The target is an HPt domain-containing protein from Roseburia: MLTHEFEIRKSSVEMERNMTLSECYEEMGADLHEVLRRLKTEERIGKFLKLILKDTNYESLCKALEEKNYEQAFTYIHNLKGLAMNLGLTPLLVPAQELCEELRDGEPERELKPLLDEVAAAYQKVLGIVERLD

The starting binder is a nanobody, numbered sequentially along its chain: QVQLAETGGGLVQPGGARTLSCAASESKRIFDSMGWYRQAPGKPRELVAEITIIGSTKYGDSLKGRFTISRDNAANTVNLQMNNLAPEDTALYYCNARRPRAGEPYDYWGQGTQVTVSS

Folding the sequences together gives this model.
Amino acid sequence: MLTHEFEIRKSSVEMERNMTLSECYEEMGADLHEVLRRLKTEERIGKFLKLILKDTNYESLCKALEEKNYEQAFTYIHNLKGLAMNLGLTPLLVPAQELCEELRDGEPERELKPLLDEVAAAYQKVLGIVERLD
Amino acid sequence: QVQLAETGGGLVQPGGARTLSCAASESKRIFDSMGWYRQAPGKPRELVAEITIIGSTKYGDSLKGRFTISRDNAANTVNLQMNNLAPEDTALYYCNARRPRAGEPYDYWGQGTQVTVSS
Repeated sequence: MLTHEFEIRKSSVEMERNMTLSECYEEMGADLHEVLRRLKTEERIGKFLKLILKDTNYESLCKALEEKNYEQAFTYIHNLKGLAMNLGLTPLLVPAQELCEELRDGEPERELKPLLDEVAAAYQKVLGIVERLD
Repeated sequence: QVQLAETGGGLVQPGGARTLSCAASESKRIFDSMGWYRQAPGKPRELVAEITIIGSTKYGDSLKGRFTISRDNAANTVNLQMNNLAPEDTALYYCNARRPRAGEPYDYWGQGTQVTVSS
């Protein structure tokens, strides 16, 4: 009868909203093992990951770059890089490190768009995954 | 183009130590992983050590405990500390780096630096 389907659907909805920490790291293309070794518990890692949803460094980076304020842009990308490093977000960390080095000495020596596009794509992917973390 | 430059090779006595260093020619090109492979005469090239940008390490099976890999992301360098060297460690040591990006090579290789452990 239909009552059994209601019970199953309720459980499915709860499962669909939730990703485990391991699933989040796998989908991000990042290594949970090293992060777990450093931060000790999945609960702590999950708590820190969810803080990404409140972080403003990416938005501030974009604003600074639009204003060609490369000194401020360096500060914000350096902060974003540190966040990626602490949480083991390799797909974000690599392009963030490159953008950080390009901006370290002021006005960039090469076109930033390819690097910024990589950072943007990785950052948006991280946000979308973290929003599904239980 | 990115070129990897190895330093630190040479002749060493058994039981001795050496540090190999590798630097990228374009210091702002950051790699997902960097590492070392080696090839002794008559043997296939084998993994010595690999380290990712977040510090995760992997070592060849026969090398655990004697070799330590480390990396400086900002300087874009990788180092291999080799301790208690033995004649079987005699080989050409190659720096390797990986940076999977569209339109670029997946792997980069150095020309190699020779480590010779004399008996």

All structures and binding effects described here are computed, and none has been measured.

In the first round, the binder mutation p.Ile54Glu is predicted to be severely damaging. Ile54, in CDR2, rests against target Glu34 and Gly88 and makes a backbone hydrogen bond to Arg38. With glutamate, no reliable binding pose emerges, plausibly because a hydrophobic contact gives way to a negative charge near target Glu34.

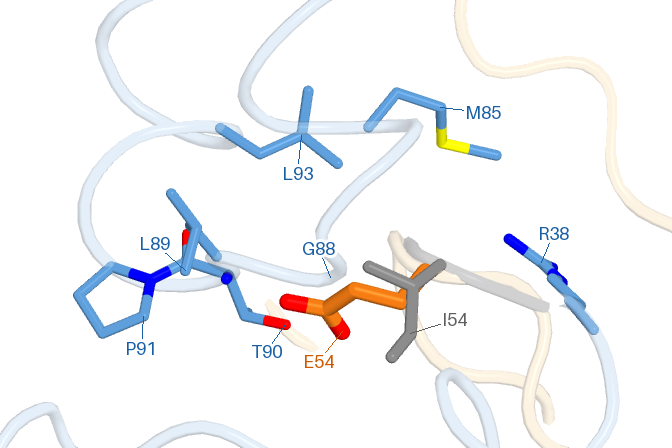
p.Ile54Glu laid onto the reference pose, with the old side chain gray, the new one orange, and target residues including Arg38, Met85 and Gly88 blue. Dashes in these pictures mark polar contacts in a single prediction; some don't hold up in repeat predictions, and the text doesn't count them.

At the same position, p.Ile54Gly is also predicted to be highly damaging. Glycine adds no charge, yet the binder again cannot be placed with confidence. This suggests that the packing against target Glu34 and Gly88 matters in itself, although glycine may also loosen the loop.

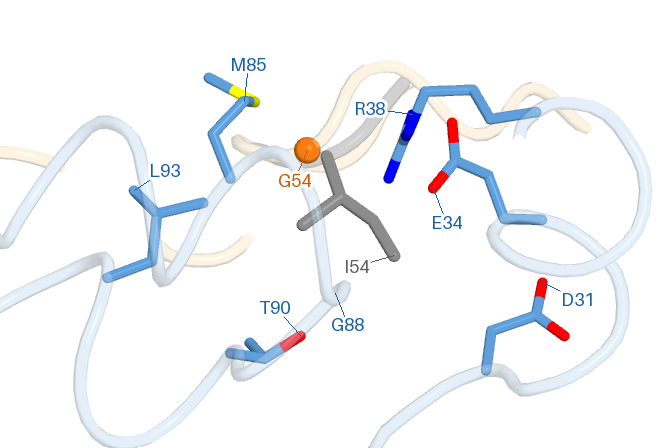
p.Ile54Gly with target Glu34, Arg38, Met85 and Gly88.

The prediction for p.Lys28Ile, in CDR1, is severe damage. Lys28 lies against target Glu101 and Glu102 and forms salt bridges with Glu102 and Glu109. Isoleucine cannot pair with these acids, which may explain why the pose becomes uncertain.

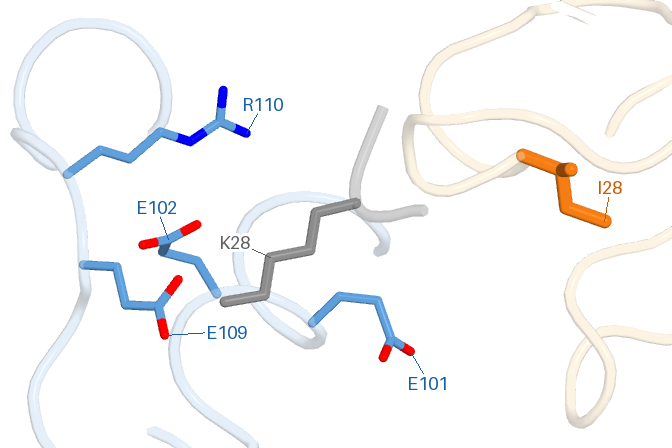
p.Lys28Ile overlaid on the reference pose, beside target Glu101, Glu102 and Glu109.

The CDR1 charge reversal p.Asp32Lys is predicted to be advantageous, and this variant replaces the starting design as the reference. Both side chains only graze target Thr90 and Val94. Elsewhere, binder Arg101 gains a salt bridge to target Glu98, while binder Ile54 loses its backbone hydrogen bond to target Arg38. The benefit may be indirect, with a more positive binder suiting this glutamate-rich surface.

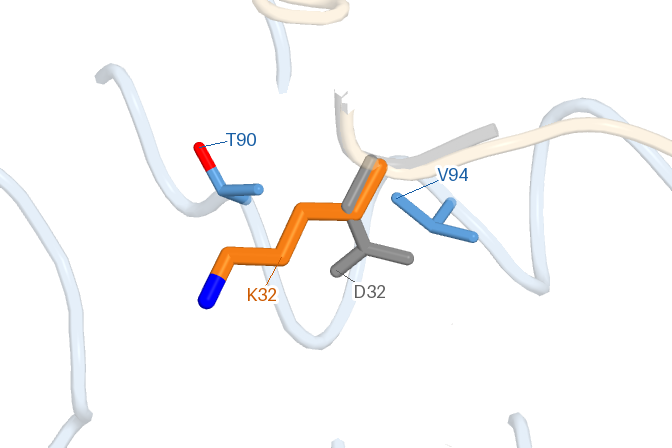
p.Asp32Lys with target Thr90 and Val94.

Nearby, p.Ile30Val brings a predicted advantage and is carried forward. In the reference, Ile30 contacts target Gln97 and Glu98. Valine keeps both and recovers interactions seen in the starting design: packing against target Val94 and a backbone hydrogen bond to Glu98. Being one carbon smaller, it may let CDR1 settle closer to the helix.

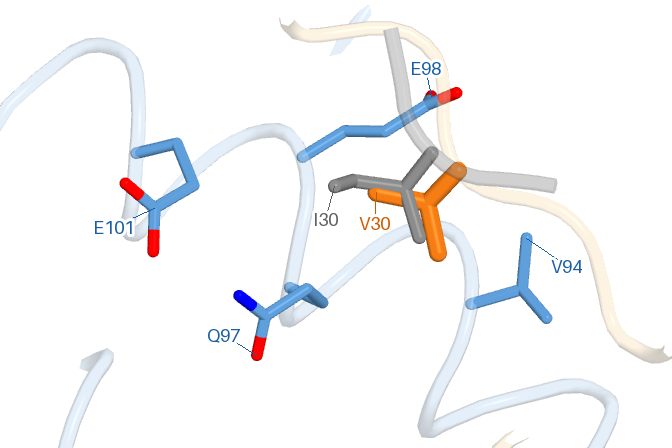
p.Ile30Val with target Val94, Gln97 and Glu98.

The next round combines p.Ile54Leu, p.Pro100Asp and p.Glu104Asn, which together are predicted to be advantageous and enter the reference. Beforehand, Ile54 touches target Arg38, Met85 and Gly88, with its backbone bond to Arg38 restored. Leucine instead nestles among Glu34, Met85, Gly88 and Leu93. In CDR3, Pro100 lies against target Pro91 and Val94, whereas aspartate only brushes Glu118. Asn104 has no steady contact but removes a negative charge near target Glu118. Binder Lys32 also loses packing against target Thr90. Better hydrophobic fit and reduced repulsion are both plausible, but no single mutation can be credited.

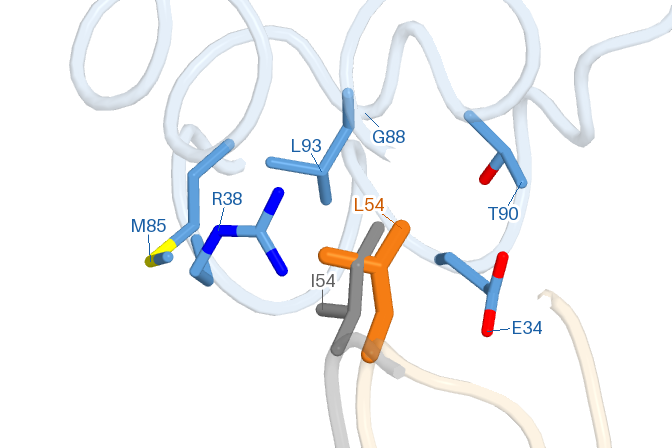
p.Ile54Leu with target Glu34, Met85, Gly88 and Leu93.

Lengthening a CDR1 side chain with p.Val30Met is predicted to be strongly damaging. Methionine still meets target Gln97 and Glu98, but gives up the Val94 contact and the backbone hydrogen bond to Glu98. Together with the isoleucine result, this suggests that the site best accommodates a compact residue.

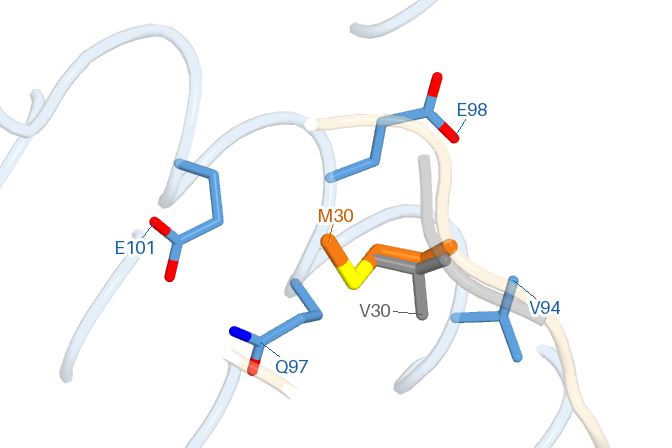
p.Val30Met with target Val94, Gln97 and Glu98.

Taken together, p.Thr52Ser, p.Leu54Ile and p.Asp100Gly are predicted to be severely damaging. In the reference, Thr52 hydrogen-bonds to target Glu34, Leu54 occupies the patch around target Met85, and Asp100 hardly reaches target Glu118. The variant has no dependable pose. Serine keeps a hydroxyl and isoleucine serves in earlier references, so these contacts do not readily explain so large a loss.

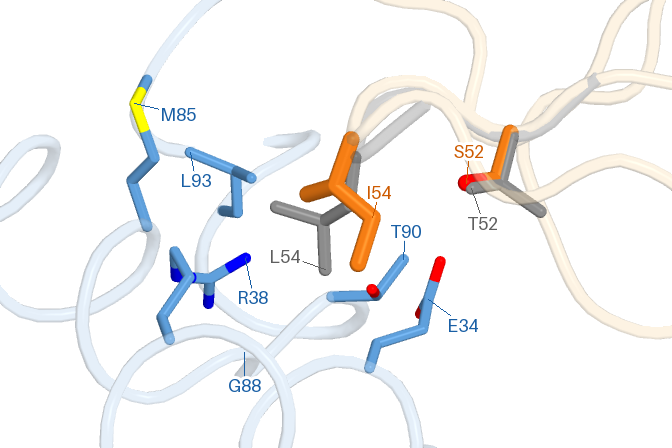
p.Leu54Ile and p.Thr52Ser laid onto the reference pose, near target Glu34, Met85 and Leu93.

In CDR2, p.Ser56Arg is predicted to be damaging, though less so. Ser56 sits against target Glu34 and hydrogen-bonds to both Glu34 and Arg37. Arginine keeps the packing and gains a salt bridge to target Asp31, but loses those hydrogen bonds and brings positive charge close to Arg37. The new ion pair apparently fails to cover these costs.

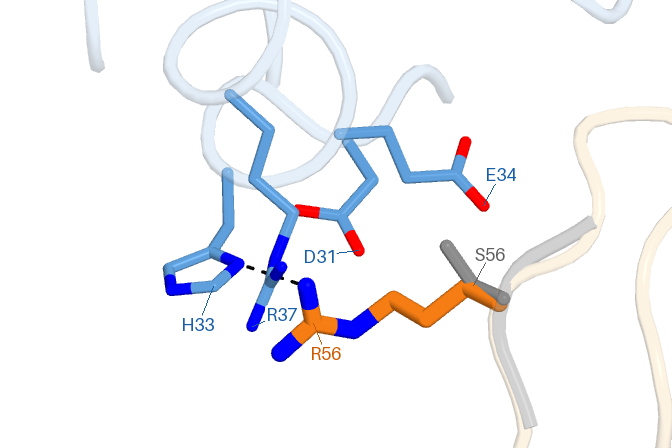
p.Ser56Arg with target Asp31, Glu34 and Arg37.

Heavy damage is predicted for p.Leu54Lys. Leucine's fit among target Glu34, Met85, Gly88 and Leu93 gives way to an uncertain pose. Although lysine could in principle pair with Glu34, the largely nonpolar patch probably disfavors burying a charge.

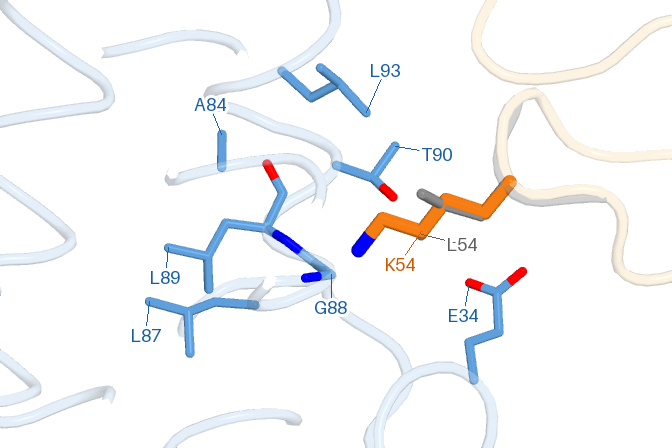
p.Leu54Lys overlaid on the reference pose, near target Glu34, Gly88 and Leu93.

The CDR1 mutation p.Arg29Tyr is predicted to be highly damaging. Arginine only skims target Glu98, and tyrosine likewise skims Glu98 and Arg110, so local contacts explain little. Elsewhere, binder Lys28 loses its packing against target Glu101, and binder Arg99 loses both its contact with target Val94 and its salt bridge to Glu118, which pairs with binder Arg101 instead. A peripheral residue may thus influence how the loops sit.

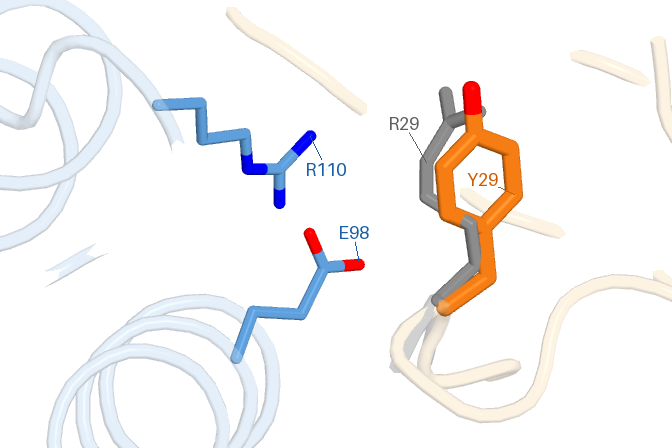
p.Arg29Tyr with target Glu98 and Arg110.

A round joining p.Glu26Lys, p.Lys28Arg and p.Lys32Ile, all in CDR1, is predicted to be strongly damaging. Position 26 makes no lasting contact in either form. Arg28 retains lysine's salt bridge to target Glu109 and adds one to Glu102, but leaves Glu101 and approaches the like-charged Arg110. Ile32 rests on target Thr90, which lysine only grazes, while binder Arg99 parts from target Val94. Repulsion and lost packing may contribute, but the mutations' effects cannot be separated.

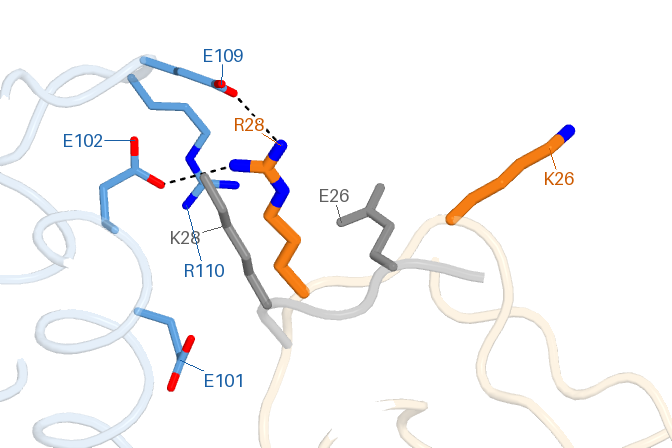
p.Lys28Arg and p.Glu26Lys with target Glu101, Glu102, Glu109 and Arg110.

For p.Glu26Tyr, p.Arg29Gln and p.Ile53Gln in combination, the prediction is severe damage. Of the original residues, only Ile53 in CDR2 makes firm contact, against target Leu93; Arg29 is marginal and Glu26 has no stable partner. The variant cannot be placed reliably. A polar amide may suit Leu93 poorly, but replacing binder Arg29 could also be responsible.

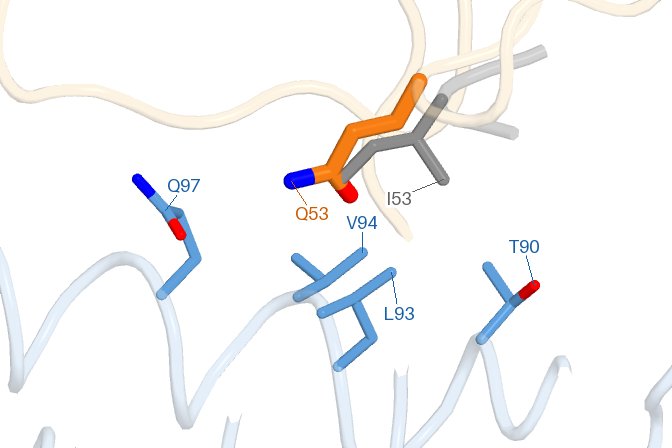
p.Ile53Gln with target Thr90, Leu93, Val94 and Gln97.

On its own, p.Leu54Glu is predicted to be highly damaging. As in the first round, no trustworthy pose results. A carboxylate is probably a poor substitute for leucine against target Met85 and Leu93, particularly with Glu34 alongside.

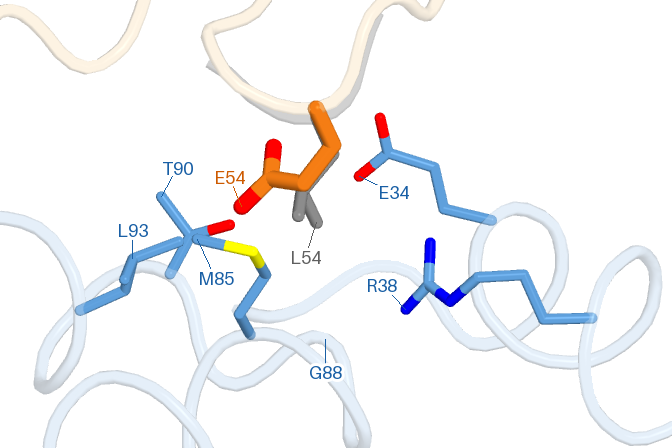
p.Leu54Glu laid onto the reference pose, beside target Glu34, Met85 and Leu93.

The set p.Leu54Val, p.Arg99His and p.Asp100Tyr is predicted to be severely damaging, and its pose is unresolved. Valine may be too short to span leucine's patch. In CDR3, Arg99 lies against target Val94 and forms salt bridges with Glu98 and Glu118, which a shorter, mostly neutral histidine is unlikely to reproduce. Tyrosine adds bulk where Asp100 scarcely meets the target. Any of these changes could contribute.

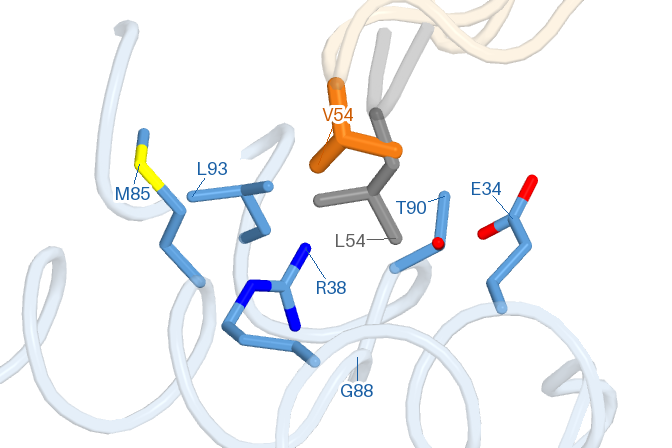
p.Leu54Val overlaid on the reference pose, near target Glu34, Met85, Gly88 and Leu93.

The best design overall carries p.Ile30Val, p.Asp32Lys, p.Ile54Leu, p.Pro100Asp and p.Glu104Asn. It has a confidently modelled interface and a large predicted advantage over the start. Its sequence is: QVQLAETGGGLVQPGGARTLSCAASESKRVFKSMGWYRQAPGKPRELVAEITILGSTKYGDSLKGRFTISRDNAANTVNLQMNNLAPEDTALYYCNARRDRAGNPYDYWGQGTQVTVSS

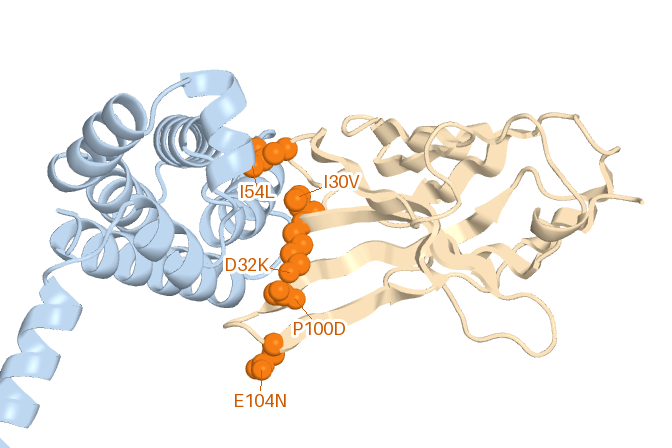
The final complex, with the target pale blue, the binder pale orange, and side chains that differ from the start as orange spheres.

Against this target, the predictions favor closely fitted aliphatic residues flanked by well-placed polar ones. In CDR2, they favor leucine at 54 against target Met85, Gly88 and Leu93, accompanied by Ile53 and by the small hydroxyl residues Thr52 and Ser56, which hydrogen-bond to target Glu34. In CDR1, they favor a compact valine at 30 against the target helix bearing Val94, Gln97 and Glu98, lysine at 28 facing target Glu109, and lysine over aspartate at 32. In CDR3, the favored design pairs Arg99 with target Glu98 and Glu118.

The predictions argue against glycine or a charge of either sign at binder position 54, a long side chain at 30, a hydrophobic replacement for Lys28, and arginine at 56 beside target Arg37. They also favor keeping binder Arg29, despite how little of the target it touches.